Designing a minibinder against a YjbQ family protein

The target is a YjbQ family protein with this sequence: MMSSVTVQTHSRVELIDVTHQLVQVLAATGVRDGVLIAFVPHTTAAVTLNENADPSVRRDLTMALNRLIPRDLPFEHAEGNSDAHTKATLVGSSVTVPVTAGRLQLGTWQGVYFCEFDGPRQRRLLVHVLTDTRP

The binder starts from this sequence: GGHGGDDEEEEEEEEEEEEKEENKAINKLLRRLLRNVERAIEILQQMLASGDYSEENRALLRQVIANETQNAEFLRAVLRAAEAALAAQ

This is the structural model for those sequences.
């Protein structure tokens, strides 16, 4: 089963906790056991698992990515957003979360972040829920 | 401390120490990103080995594993560079 979640971003770089939206998508499927895969169909945005209990973790990740891949590197790409493409590649375009007993198997402090690197934009997060048919 | 020149020197030493702590925190977060990708691969491999999925869903799971493997290789390269930069400070 595949669903689409709309994510509105408000700045060039923004990390948005989408865990609650994924919980709602899973609940609507009725899947008890299997896997949820969230996929970002954009080359300048990403999705990742990280701690969501302390907002400083988001700020630190943003700072770390900007320090490693500053916007002013001598990129050849004419659009001027090669830093966003590179950050999206580093972070990745999908996350995988096991489903057991109808619940996402996330750690107590773990969440799913949609990562905007070239915003503000209206973005899509594709959510695929695969059911384990084992008897 | 004092005022004037001594205050400026103390402020510079504080800024240098904060930057080193930020770089250590950066590397810690990069290691967490890599561990997330490695765990996703482990989970997907276990699901393919023990789960009962359609052929279409198995193909999708294998595609996700391939993608995450490339992400892990990239993250390892970035983390090595970041760790080398920190050690040179």
């Amino acid at each position: 089963m595949m669903s689409s979640v709309t994510v509105q971003t408000h700045s060039r770089v923004e990390l948005i906790d989408v865990t609650h939206q994924l919980v709602q998508v899973l609940a609507a499927t009725g899947v008890r056991d299997g896997v949820l895969i969230a996929f970002v169909p954009h080359t300048t945005a990403a999705v990742t698992l990280n701690e969501n209990a302390d907002p400083s973790v988001r700020r630190d990740l943003t700072m770390a990515l900007n320090r490693l891949i500053p916007r002013d590197l001598p990129f050849e790409h004419a659009e001027g957003n090669s830093d966003a493409h590179t950050k999206a590649t580093l972070v990745g375009s999908s996350v995988t979360v096991p489903v057991t007993a109808g619940r996402l198997q996330l750690g107590t402090w773990q969440g799913v972040y949609f990562c905007e690197f070239d915003g503000p934009r209206q973005r899509r997060l594709l959510v695929h829920v695969l059911t384990d048919t084992r008897p | 401390g004092g005022h004037g020149g001594d205050d400026e020197e103390e402020e510079e030493e504080e800024e240098e120490e904060e930057e080193k702590e930020e770089n250590k925190a950066i590397n810690k977060l990069l290691r967490r990103l890599l561990r997330n990708v490695e765990r996703a691969i482990e989970i997907l491999q276990q699901m393919l080995a023990s789960g009962d999925y359609s052929e279409e869903n198995r193909a999708l799971l294998r595609q996700v594993i391939a993608n995450e493997t490339q992400n892990a290789e990239f993250l390892r390269a970035v983390l090595r560079a970041a760790e080398a930069a920190l050690a040179a400070q």

All structures and changes in binding described here are computer predictions, not laboratory measurements.

Round 1 tries L33->K + A82->E on the starting binder, and the modelled interaction gets weaker. Binder L33, on the first helix, had grazed target T48, while binder A82, on the second, had no lasting contact. The variant cannot be placed reliably, so its contacts are unknown. A charge near target L90 and V91 may be unwelcome, though the two substitutions are not tested separately. The starting design remains the incumbent, the best design so far.

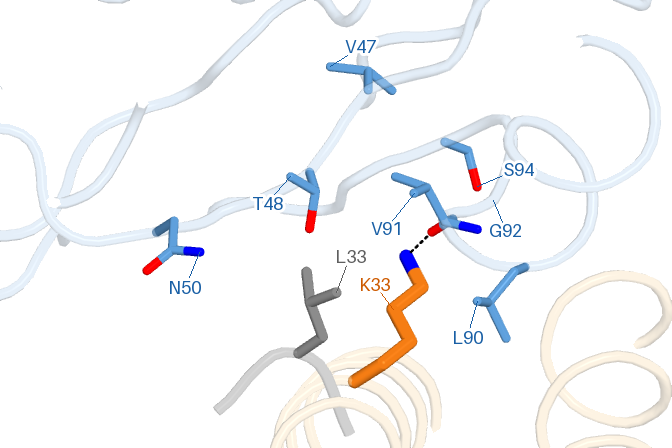
Binder L33->K near target T48, L90 and V91, with the old side chain gray, the new one orange and target residues blue. Each close-up shows one of several predicted models, with close polar atoms joined by dashes; the description keeps to bonds found in a majority of the models.

In round 2, S50->Y + V64->G weakens the modelled interaction. The backbone of binder S50 had hydrogen bonded to target R134, and binder V64 had rested against target I37. No dependable arrangement emerges for the variant. Glycine removes a hydrophobic side chain and tends to destabilize helices, which could explain the loss, but the bulky tyrosine may also contribute.

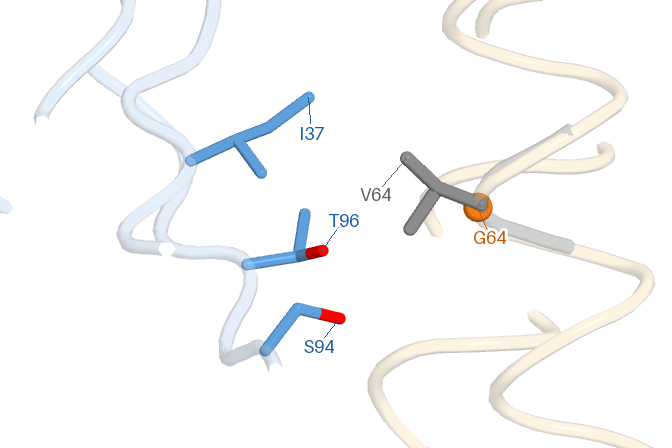
Binder V64->G, laid onto the earlier design's pose, near target I37, S94 and T96.

Round 3 brings R32->Q + L33->F + Y53->F, and the modelled interaction gets stronger. Binder Q32 gives up the arginine's faint contacts with target N50 and V57. Where leucine only brushed target T48, binder F33 packs against target T48, L61 and V91. In the binder's loop, F53 keeps the tyrosine's contacts with target L130, T131 and D132. Fuller hydrophobic packing at position 33 is a plausible cause, although no substitution is isolated. All three enter the new incumbent.

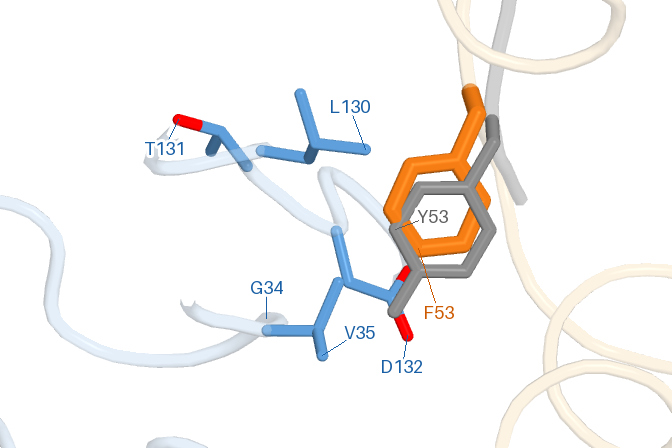
Binder Y53->F beside target L130, T131 and D132.

With L44->T in round 4, the modelled interaction becomes weaker. Binder L44 had packed against target T96, which the shorter threonine hardly reaches. Elsewhere, binder F33 loses target V91, while binder I26 and V64 pick up target L68 and I37, respectively. Those gains do not compensate, suggesting that position 44 benefits from the reach and nonpolar surface of leucine. L44 stays.

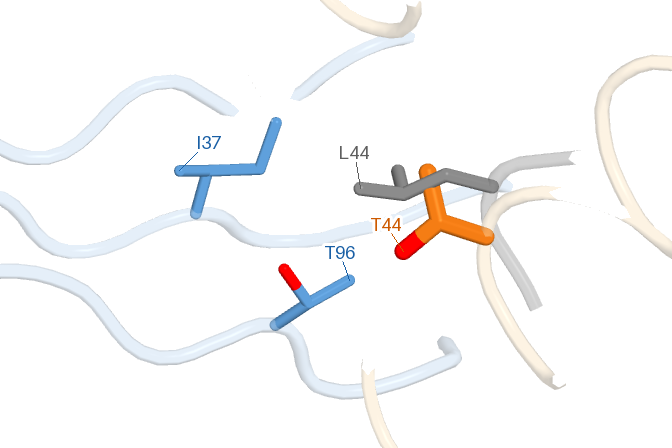
Binder L44->T with target I37 and T96.

Round 5 tests F33->Y + F53->Y, and the modelled interaction gets much weaker. Binder F33 had lain against target T48, L61 and V91, and binder F53 against target L130, T131 and D132; where the tyrosines would sit is uncertain. Since the starting design accommodated Y53, suspicion falls on Y33, whose hydroxyl might be buried among nonpolar groups without a hydrogen bond partner.

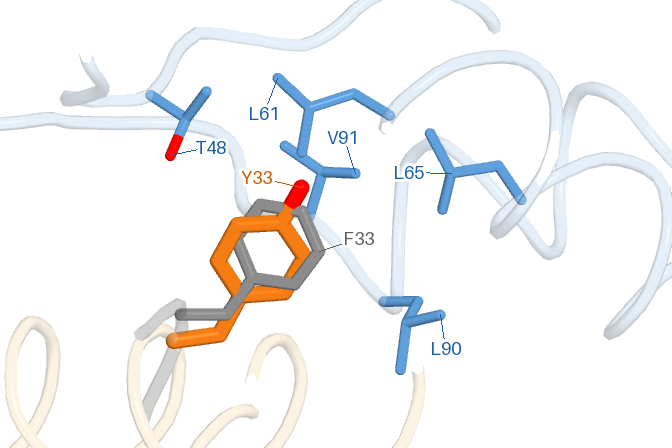
Binder F33->Y among target T48, L61, L65, L90 and V91.

The pair in round 6, E22->D + A40->L, leaves the modelled interaction far weaker. Binder E22 had formed a salt bridge with target R67, and binder A40 had just reached target T96. The variant has no trustworthy placement. Aspartate may be too short to hold the bridge, or leucine may crowd a space that suits alanine. Neither is kept.

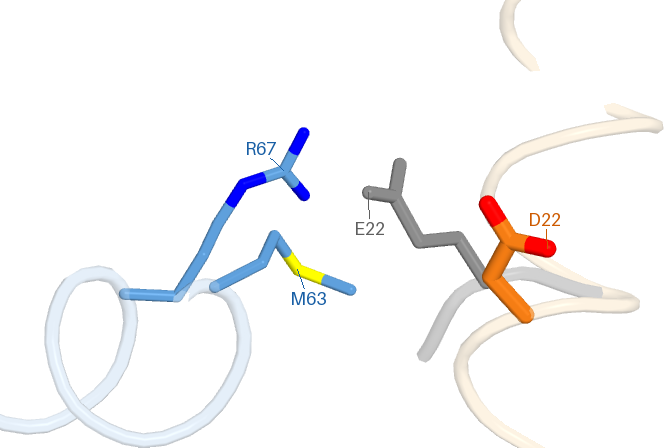
Binder E22->D, laid onto the earlier design's pose, near target M63 and R67.

Round 7 makes the substitution L29->V, and the modelled interaction gets much stronger. Binder L29 had leaned on target D60 and L61. Valine instead meets L61 and A64 on the same target helix, and binder I26 gains contact with target L68. The smaller side chain probably lets the two helices fit together better, while trading an acidic neighbor for a nonpolar one. V29 joins the incumbent.

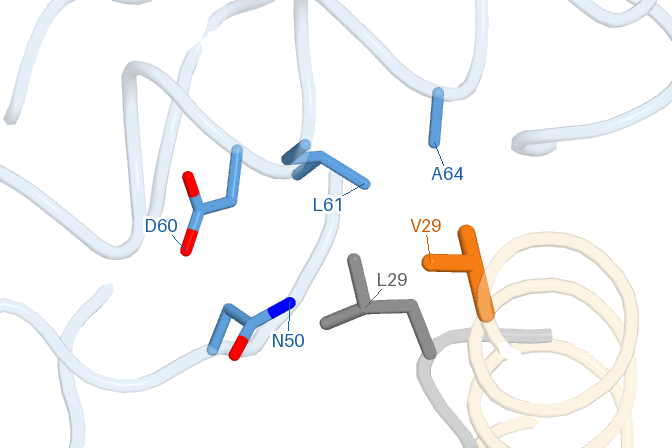
Binder L29->V beside target D60, L61 and A64.

In round 8, V29->S + F33->I makes the modelled interaction much weaker. In the incumbent, binder V29 contacts target L61 and A64, and binder F33 nestles among target L61, L65, L90 and V91. The variant's position is too uncertain to assign contacts. Polar serine and the smaller, branched isoleucine may together cover this hydrophobic patch poorly.

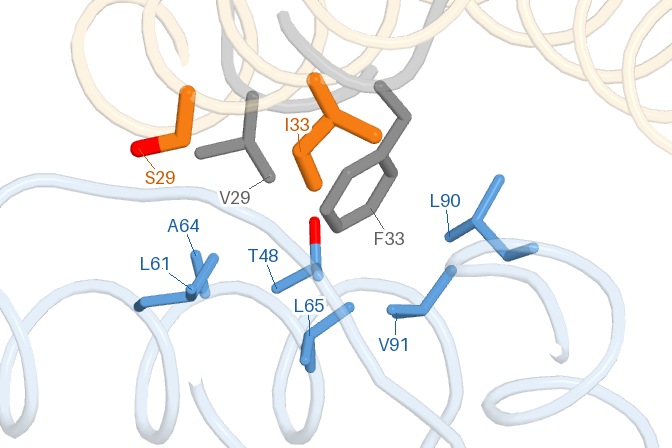
Binder V29->S + F33->I with target L61, A64, L65, L90 and V91.

After F33->L + F74->R in round 9, the modelled interaction is about the same. Binder L33 only skims target T48, L90 and V91, in place of the ring's fuller packing. On the binder's second helix, R74 keeps target T89 but loses target L90. The thinner contacts do not explain the unchanged result, which cautions against treating either ring as indispensable. The incumbent retains both phenylalanines.

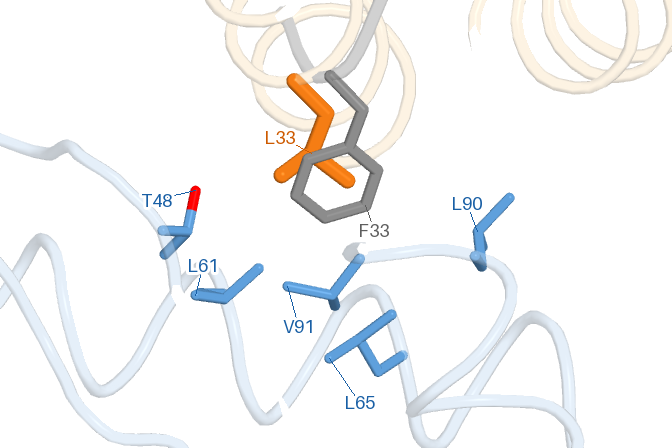
Binder F33->L among target T48, L61, L65, L90 and V91.

Round 10 combines G51->D + L60->F + F74->R, and the modelled interaction weakens. Binder D51 loses the glycine's light contact with target D132 and R134, binder F60 shifts from target L130 to I37 and H128, and binder R74 again holds only target T89. Hydrogen bonds also disappear from binder S50 to target R134, and from binder D52 to target D132 and T133. Because R74 was tolerated in round 9, a loop strained by losing its glycine or a bulkier residue at 60 seems the likelier cause.

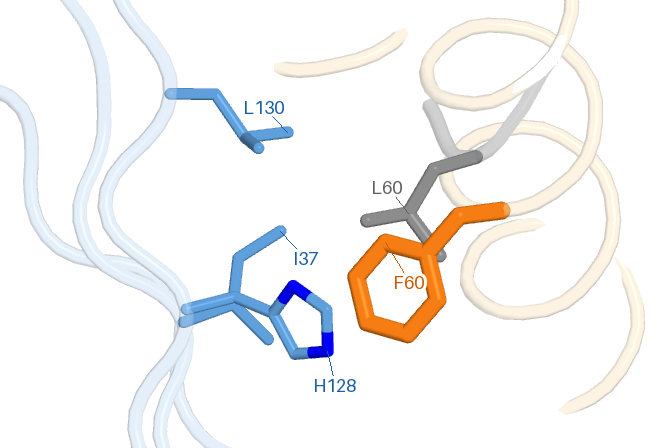
Binder L60->F near target I37, H128 and L130.

Round 11 introduces E22->Q + N36->F + F74->T, giving a far weaker modelled interaction. Binder E22 had paired with target R67, binder N36 had hydrogen bonded to target T48 and the backbone of L49, and binder F74 had covered target T89 and L90. No reliable complex is predicted. Glutamine cannot form a salt bridge, phenylalanine cannot supply those hydrogen bonds, and threonine offers less surface, so any of the three could contribute.

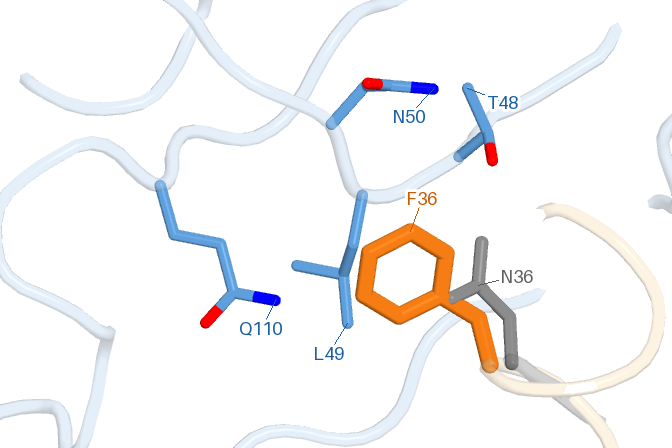
Binder N36->F beside target T48, L49 and N50.

With F53->T + L61->Y in round 12, the modelled interaction weakens sharply. Binder F53 had spanned target G34, L130, T131 and D132, whereas threonine makes no consistent contact. Binder Y61 keeps target L130 and adds V35. Despite some new packing elsewhere, binder M47 loses target P98, and binder D52 loses backbone hydrogen bonds to target D132 and T133. The ring at 53 may brace the loop for those bonds, though Y61 could share the blame.

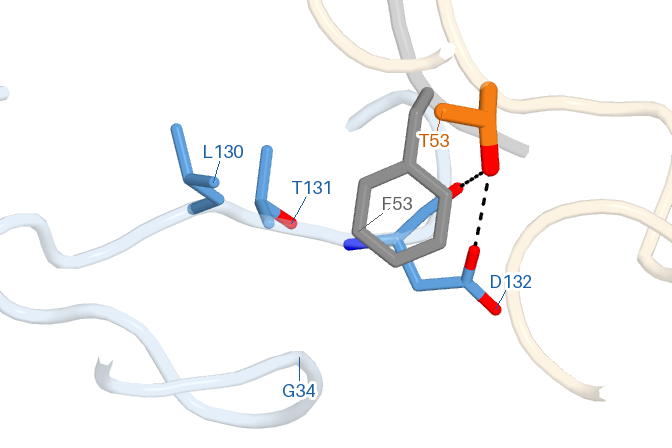
Binder F53->T with target G34, L130, T131 and D132.

Round 13 tries E12->N, and the modelled interaction is essentially unchanged. This position lies early in the binder's first helix, and neither side chain makes a lasting contact with the target, so removing the charge presumably matters little. The substitution is not carried forward.

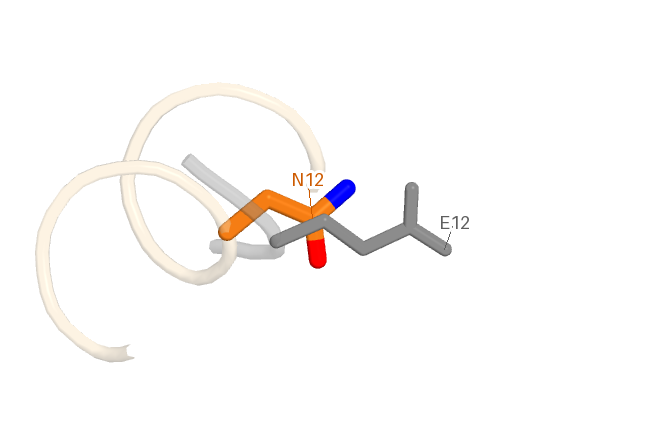
Binder E12->N, with no target residue close enough to be drawn.

In round 14, I26->Y + F53->T + F74->Y makes the modelled interaction much weaker. Binder Y26 keeps target L68 but loses A64, and binder Y74 preserves the contacts with target T89 and L90. Binder T53 gives up the ring's packing and merely grazes target R134. Binder I43, L44 and M47 find new partners, but M47 again loses target P98 and binder D52 loses the same backbone bonds as in round 12. The repeated pattern points to the shared F53->T without proving it responsible.

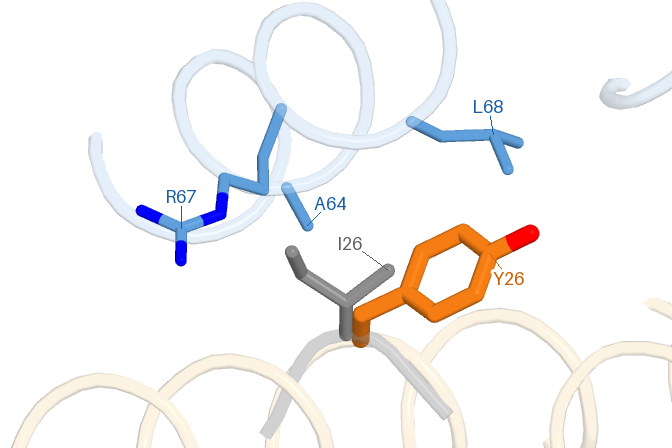
Binder I26->Y beside target A64, R67 and L68.

Round 15 tests N36->Y alone, and the modelled interaction becomes far weaker. The asparagine's hydrogen bonds to target T48 and the backbone of L49 give way to tyrosine packing against target L49 and N50. Binder L30 also gains target L90, and binder F33 gains target T48. Extra packing appears to be a poor exchange for well placed hydrogen bonds to this target strand.

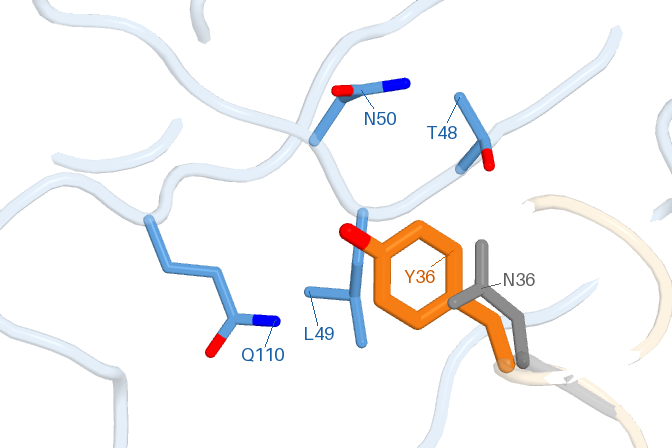
Binder N36->Y near target T48, L49 and N50.

The substitution in round 16, E68->D, leaves the modelled interaction about where it was. On the binder's second helix, either acid hydrogen bonds to target S94, and in the variant binder V64 gains contact with target I37. The site seems to accept a carboxylate at either length. The incumbent keeps E68.

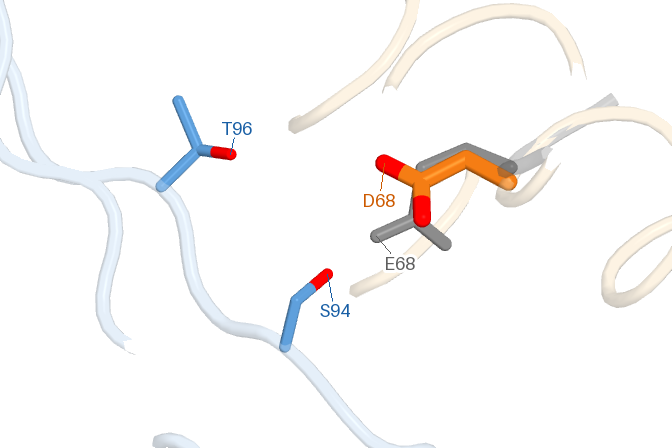
Binder E68->D with target S94 and T96.

Round 17 pairs I26->T + L61->M, and the modelled interaction gets stronger. Binder T26 keeps target A64 and L68 and adds R67, while binder M61 rests on target L130 as the leucine did. Binder N23 gains a hydrogen bond to target R67, binder I43 reaches target T96, and binder L44 reaches target V35. A small polar residue may suit the arginine's surroundings, and flexible methionine may help the helices settle, but their effects cannot be separated. Both are kept.

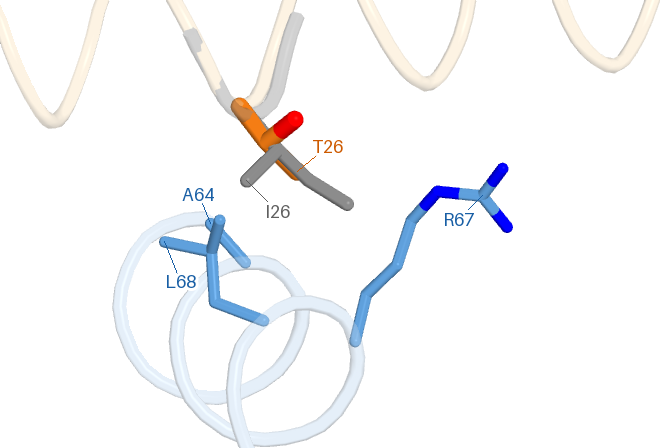
Binder I26->T beside target A64, R67 and L68.

The best design overall carries I26->T + L29->V + R32->Q + L33->F + Y53->F + L61->M, and its modelled interaction is much stronger than that of the start. Its sequence is: GGHGGDDEEEEEEEEEEEEKEENKATNKVLRQFLRNVERAIEILQQMLASGDFSEENRALMRQVIANETQNAEFLRAVLRAAEAALAAQ

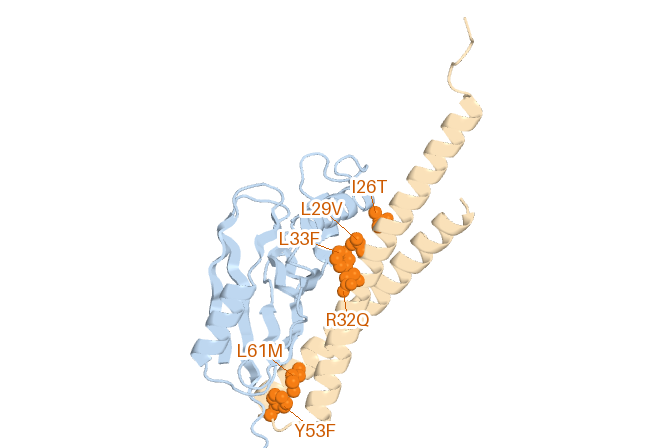
The final complex, with the target pale blue, the binder pale orange and side chains that differ from the start as orange spheres.

Against this target, the predictions favor a first helix that fits closely over the hydrophobic surface of target L61, A64, L65, L68, L90 and V91. Compact valine at binder position 29 is the clearest single gain. Binder position 33 suits phenylalanine, with leucine tolerated in one combination, and position 26 accommodates isoleucine or threonine. Farther along, binder I43, L44 and M47 cover the target's strands, with leucine preferred to threonine at 44. In the binder's loop, an aromatic ring at 53 appears to support the hydrogen bonds of D52. The second helix adds nonpolar packing from positions 60, 61, 64, 74 and 78.

Among polar contacts, the favored designs keep binder N36 bonded to target T48 and L49, binder E22 paired with target R67, and either acid at binder position 68 facing target S94. The predictions argue against an aromatic residue at binder position 36. Less certainly, because these changes came in combinations, they also disfavor lysine, tyrosine or isoleucine at 33, serine at 29, threonine at 53, added bulk at 40, and replacing the binder's E22, G51 or V64.